Side-chain replacements in a minibinder against a DUF2958 protein

The target is a DUF2958 domain-containing protein from Caulobacteraceae.

Target sequence: MSLRFTVRQLARLHKNWAAMEAARETGGAFDPEPVVKVFTPDAGATWLIAAACPEGRLAFGVADLGQGFVEVGDVDLHELAAVRGRLGLPVEIDRWFRADRSLWTYQRQGAATGRLIT

Starting binder sequence: SKRKHRRFLRSFTIEVAKRILEKAERLGKEPKELVDEVVAEVYRERLKLVESEKDKRDLEGFAKRLAKGMKENVKDSEGLREVYEELKRALQ

Predicted starting complex, target first:
Amino acid sequence: MSLRFTVRQLARLHKNWAAMEAARETGGAFDPEPVVKVFTPDAGATWLIAAACPEGRLAFGVADLGQGFVEVGDVDLHELAAVRGRLGLPVEIDRWFRADRSLWTYQRQGAATGRLIT
Amino acid sequence: SKRKHRRFLRSFTIEVAKRILEKAERLGKEPKELVDEVVAEVYRERLKLVESEKDKRDLEGFAKRLAKGMKENVKDSEGLREVYEELKRALQ
Repeated sequence: MSLRFTVRQLARLHKNWAAMEAARETGGAFDPEPVVKVFTPDAGATWLIAAACPEGRLAFGVADLGQGFVEVGDVDLHELAAVRGRLGLPVEIDRWFRADRSLWTYQRQGAATGRLIT
Repeated sequence: SKRKHRRFLRSFTIEVAKRILEKAERLGKEPKELVDEVVAEVYRERLKLVESEKDKRDLEGFAKRLAKGMKENVKDSEGLREVYEELKRALQ
């Protein structure tokens, strides 16, 4: 995986993935705090990743691709690692990100304003 | 807040683009001619704002990627201005 999450981030992402799968099977709620922020330094896109599969490809989070929509959904980490902005720069992991809201609160507030505010 | 890594790198890119656009106009040069010089200028200024050796290495790596990206993807001042305006709108 070309995106390099820390050991602690991976542990949280994997734990949340298991919780998400369990919630899907039982019809329960899944609304954790996001773990990792990824962004384009040469464009307007930001992702908050809340869960990731231990196999390292599938993830789940909220995304703002810079077009006025803030949406929760699946994220392919291989595709995310390949994203380039207008100057050809790869995405970056925000080393100082700490969530202060749940995943769906980020989405709700982002949908109201058209921008993911982190 | 000190939690501005996204803004820090985006603002780095914006400042470089701004200075290139201004110098290109003033000196009658193409943006590509100015990339290395301007990136180095902004890098030296921003290096003063980071303290850890890891942050310094990360900033150096970013500056190198930015310089390469601009030389490869910026064809003229009009194109660079579009990037500049897009990033200004995206800055948080």

All structures and changes in binding described here are computed predictions, not measurements.

Trial 1 makes the replacements G69→I and V83→L in the starting binder, the first baseline. Predicted binding is far weaker. In the baseline, G69 grazes target L87, and V83 rests against target R86 and L87. Larger side chains may not fit around this loop, but the variant cannot be placed reliably on the target, so crowding is only an inference.

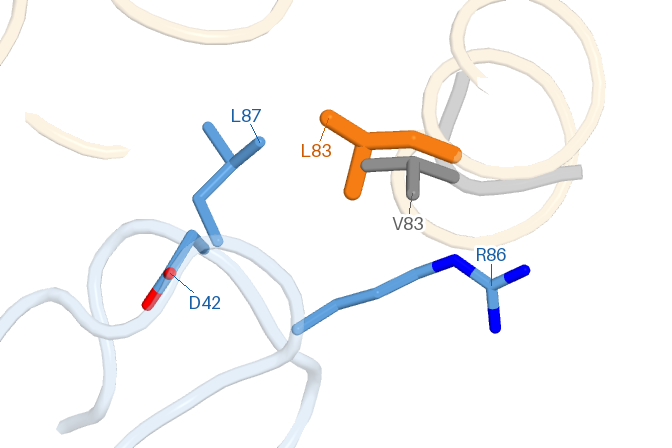
V83→L beside target D42, R86 and L87, with the old side chain gray, the new one orange and target residues blue. These views use one predicted model apiece and draw its polar contacts as dashes; the description keeps to bonds found in a majority of the models.

Trial 2 returns to the start with D58→E and N73→W, and ranks worse. E58 keeps the salt bridge to target R95. W73 lies against target L87 and G88 but loses the asparagine's hydrogen bond to the L87 backbone, a plausible cost. A backbone hydrogen bond from binder L91 to target R115 also disappears.

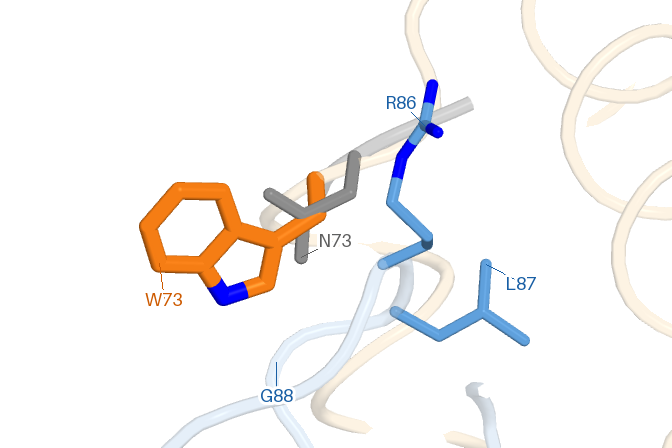
N73→W with target R86, L87 and G88.

Trial 3 pairs H5→T with K54→E, leaving predicted affinity about the same. Threonine gives up histidine's contact with target W96, but touches target F39 and hydrogen-bonds to D94. E54 turns a like-charge pairing with target R95 into a salt bridge, while binder L91 again loses its bond. Gains and losses may cancel, and neither replacement is kept.

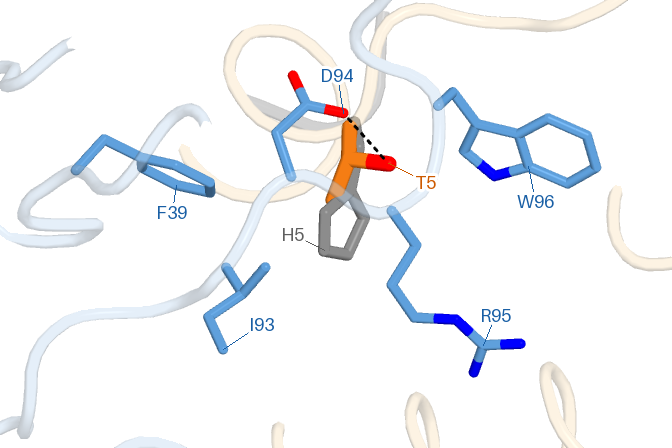
H5→T with target F39, D94 and W96.

In trial 4, K54→H and F62→P have a negative predicted effect. F62 sits against target P41 and L89, whereas proline loses both contacts and is likely to distort the binder's third helix. This probably outweighs any relief from removing the lysine's charge near target R95.

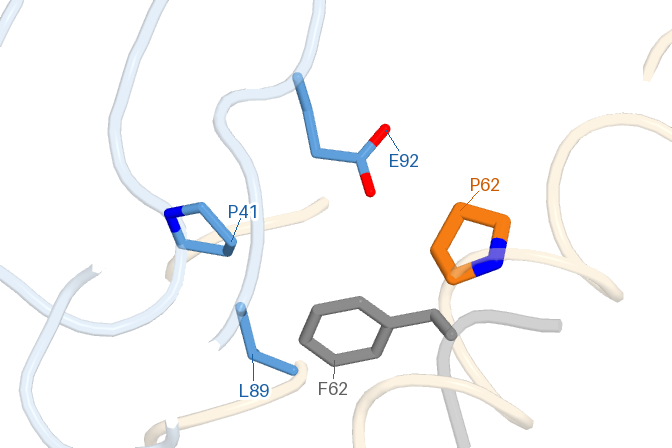
F62→P with target P41, L89 and E92.

Trial 5 makes the single replacement R6→E, and predicted affinity increases sharply. The arginine, in the first helix, hydrogen-bonds to target T46 but holds a positive charge beside target K37. Glutamate forms a salt bridge with that lysine and still touches target F39. Turning repulsion into attraction appears to matter more than the lost hydrogen bond or the nearby negative charge of target D94. This variant becomes the baseline.

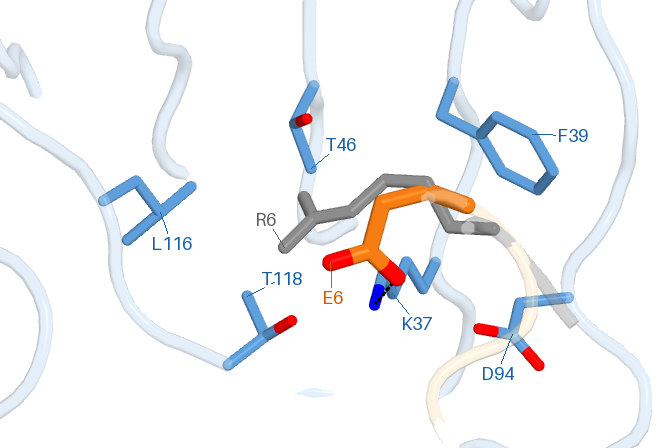
R6→E with target K37, F39, T46 and D94.

Trial 6 combines T13→I, F62→A and Q92→I, and is predicted to bind far worse. I13 cannot make threonine's hydrogen bond to the backbone of target P41, A62 falls short of target P41 and L89, and position 92 loses a backbone hydrogen bond to target R115. Each replacement removes something, so none can be singled out.

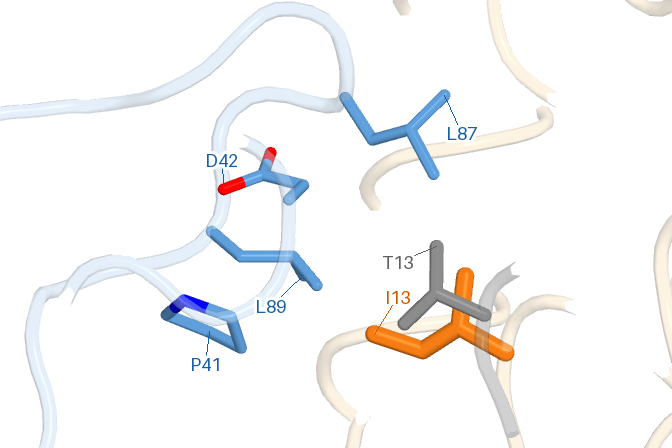
T13→I with target P41 and D42.

With E6→S and L66→Y, trial 7 ranks worse. Serine offers target K37 a hydrogen bond in place of the salt bridge, and binder D58 loses its bridge to target R95. Y66 makes fuller contact with target L87 than the leucine does, apparently too little to compensate.

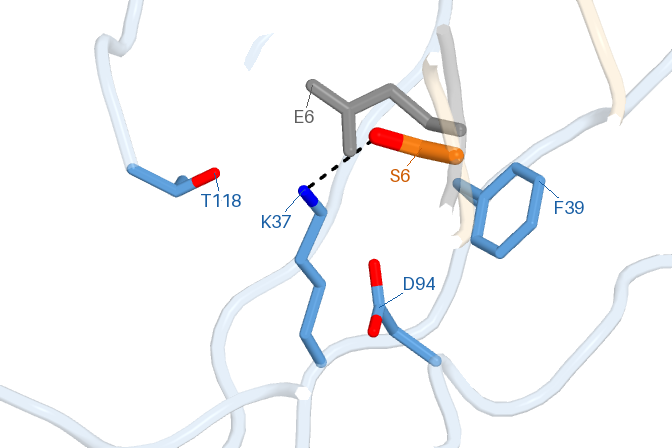
E6→S with target K37, F39 and D94.

Trial 8 introduces L9→Y, R10→K and D58→I. Predicted affinity decreases steeply. R10 hydrogen-bonds to target T46 and to the backbone of T40, A43 and A45. Of these bonds, lysine keeps only the one to A43, suggesting that charge alone cannot stand in for arginine's branched, donor-rich tip. However, Y9 also loses the leucine's contacts with target F39 and E92, and I58 cannot form a salt bridge with target R95.

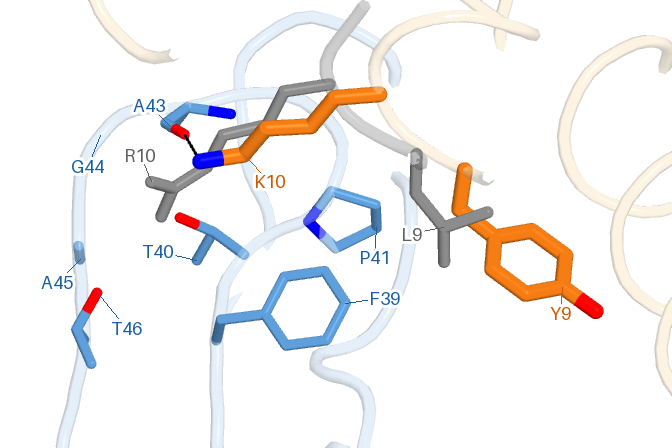
R10→K and L9→Y with target F39, T40, A43, A45 and T46.

Trial 9 introduces H5→N and I14→A, and predicted binding is stronger. N5 leaves target W96 but stays against F39 and D94, and the backbones of binder N5 and E6 now hydrogen-bond to that aspartate. Binder E86 trades a salt bridge with target R86 for a bond to the G44 backbone. Position 14 has no lasting target contact before or after, though an indirect contribution is possible. Both replacements join the baseline.

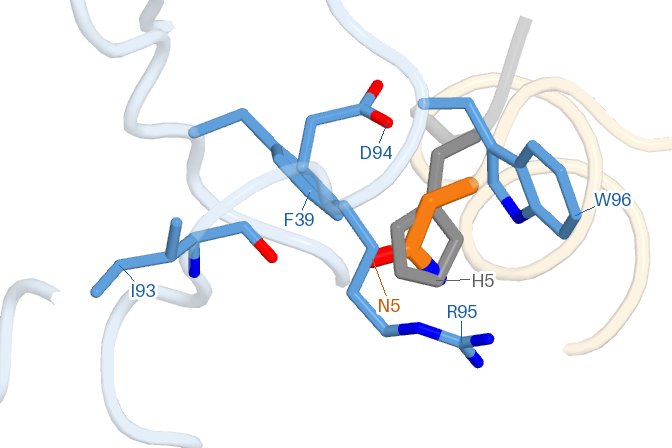
H5→N with target F39, D94 and W96.

In trial 10, R10→L and E86→L have a strongly negative predicted effect. L10 still touches target P41 but makes none of the arginine's hydrogen bonds. L86 lies against target A43 and R86, losing the bond to the G44 backbone. This stretch of the target seems to need polar partners for its main chain.

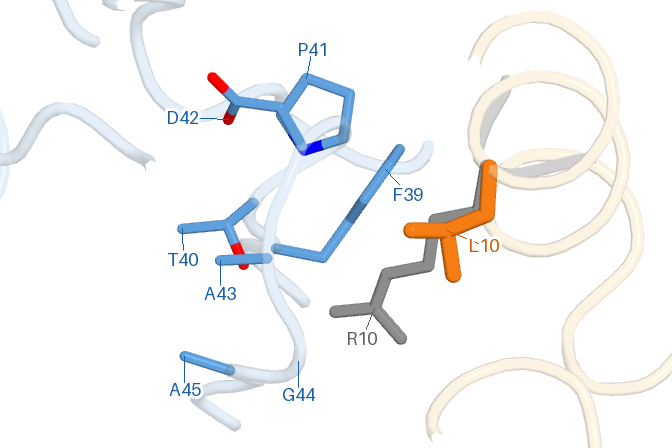
R10→L with target residues F39 through A45.

Trial 11, with E6→K and K54→S, is predicted to bind worse. K6 keeps the contact with target F39 but puts a positive charge back beside target K37. S54 withdraws from target R95 and gains nothing in return. The charge reversal at position 6 is the likelier cause, consistent with the arginine and serine variants.

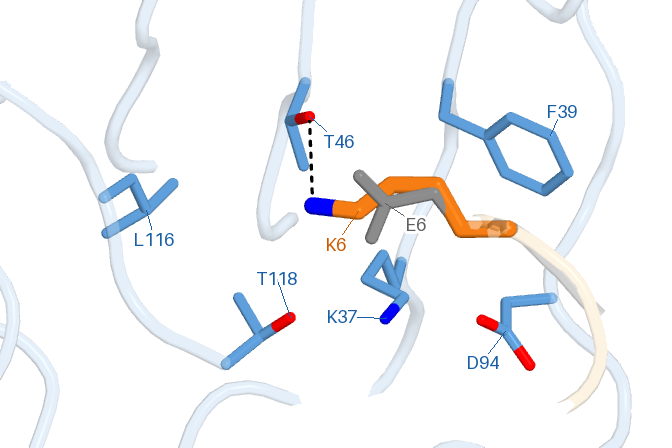
E6→K with target K37, F39 and D94.

Trial 12 makes R3→M and L9→K, with little change in predicted binding. Either residue at position 3 only brushes target W96. K9 preserves the contact with target F39 and makes a salt bridge of the one with E92, perhaps gaining no more than it pays to shed water. The baseline stays.

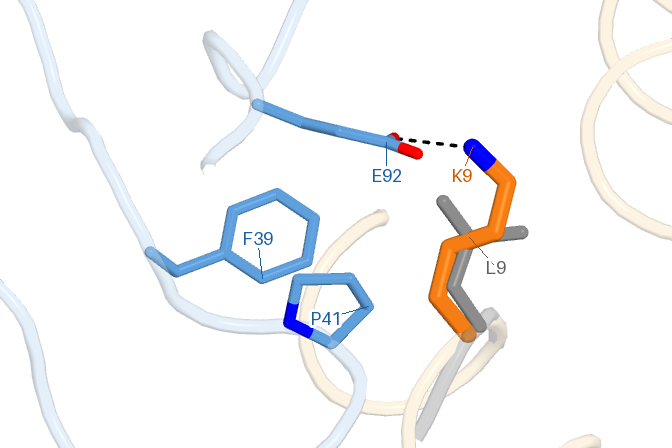
L9→K with target F39, P41 and E92.

Trial 13 brings K54→M and L87→F into the binder and ranks far worse. M54 rests on target R95 without the lysine's repulsion, and F87 adds target P41 to the leucine's contacts with D42 and A43. These direct contacts do not explain the result. Binder R10 does lose its bond to target T46, and binder N5 its contact with target F39, so the larger ring may be disturbing the fit.

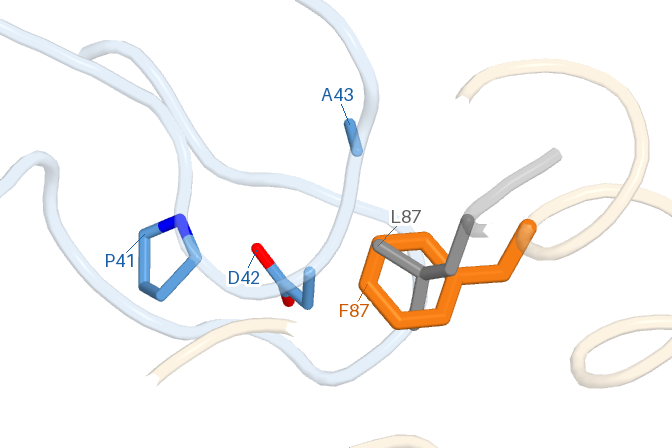
Binder L87→F with target P41, D42 and A43.

Trial 14 combines R10→S, M70→D and G79→D. Predicted binding is much weaker, and the binder sits differently on the target. S10 and D70 make no stable contact, forfeiting the arginine's hydrogen bonds and the methionine's hold on target L87. Position 79 moves from the edge of target R86 to that of R95. Losing two anchors together may explain the shift.

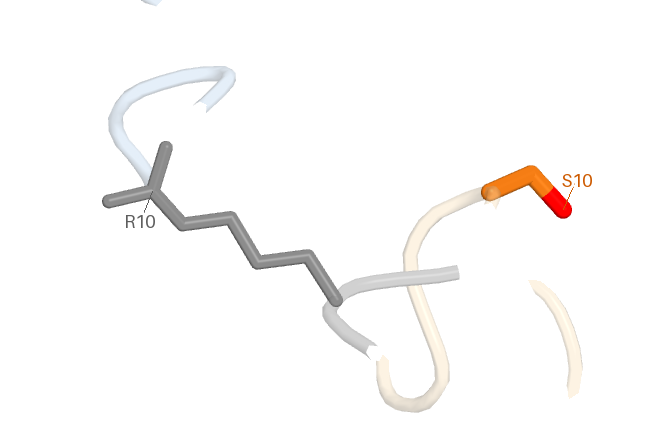
R10→S, with the old binder laid onto the new pose and no target residue close enough to draw.

In trial 15, K4→V, N5→T and K54→E have a positive predicted effect. Position 4 remains peripheral, T5 moves from target F39 and D94 onto W96, and E54 replaces repulsion with a salt bridge to target R95. Binder D55 gives up its own bridge to that arginine and hydrogen-bonds to target W96. Because T5 and E54 together bring no gain in trial 3, the benefit may depend on V4 or on the changed baseline. All three replacements are kept.

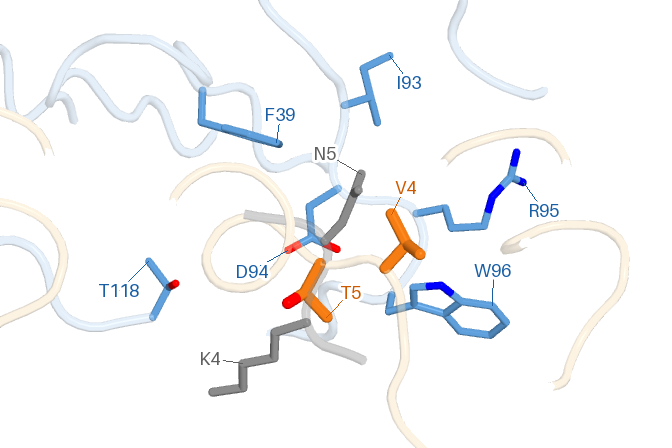
N5→T and K4→V with target F39, D94 and W96.

Trial 16 makes R3→H and T5→D, and ranks about the same. Both positions stay against target W96. Binder D5 and E6 now sit near the like charge of target D94 with no evident net penalty, possibly because water screens it. Neither replacement is kept.

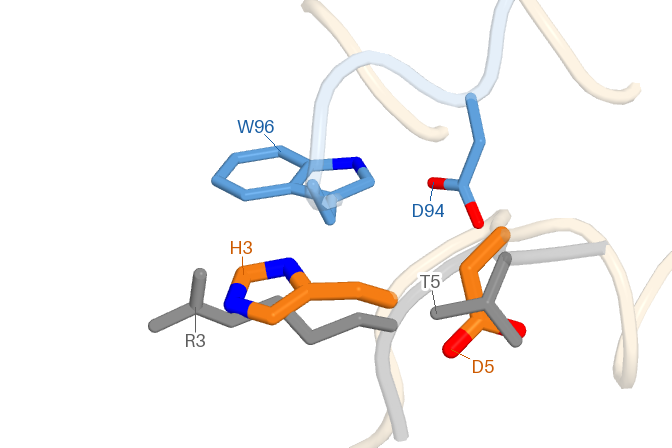
T5→D and R3→H with target D94 and W96.

The best design is that of trial 15. Relative to the start it carries K4→V, H5→T, R6→E, I14→A and K54→E, and it is predicted to bind far better.

Final binder sequence: SKRVTERFLRSFTAEVAKRILEKAERLGKEPKELVDEVVAEVYRERLKLVESEEDKRDLEGFAKRLAKGMKENVKDSEGLREVYEELKRALQ

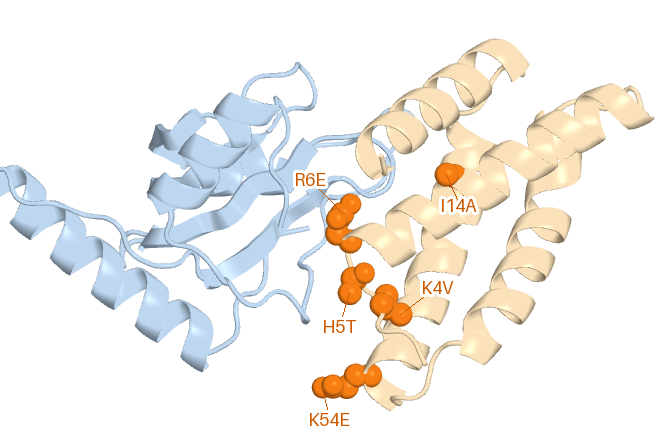
The final complex, with the target pale blue, the binder pale orange and side chains that differ from the start as orange spheres.

Against this target, the predictions favor glutamate at binder position 6, facing target K37, the only gain isolated by a single replacement. They also favor arginine at 10 to hydrogen-bond along target T40 to T46: every variant lacking it ranks far worse, though each carries other replacements. Acidic side chains at 54 and 58 suit target R95. Nonpolar F62, M70 and V83 cover target P41, L87 and L89, while binder N73 bonds to the target backbone alongside. Positions 3 and 5 accept varied side chains, and 9 appears to accept leucine or lysine.

The predictions argue against a positive charge at 6 and, on the evidence of combined replacements, against removing the ring at 62, removing hydrogen-bonding groups at 10, 13 or 73, and adding bulk at binder positions 69, 83 or 87.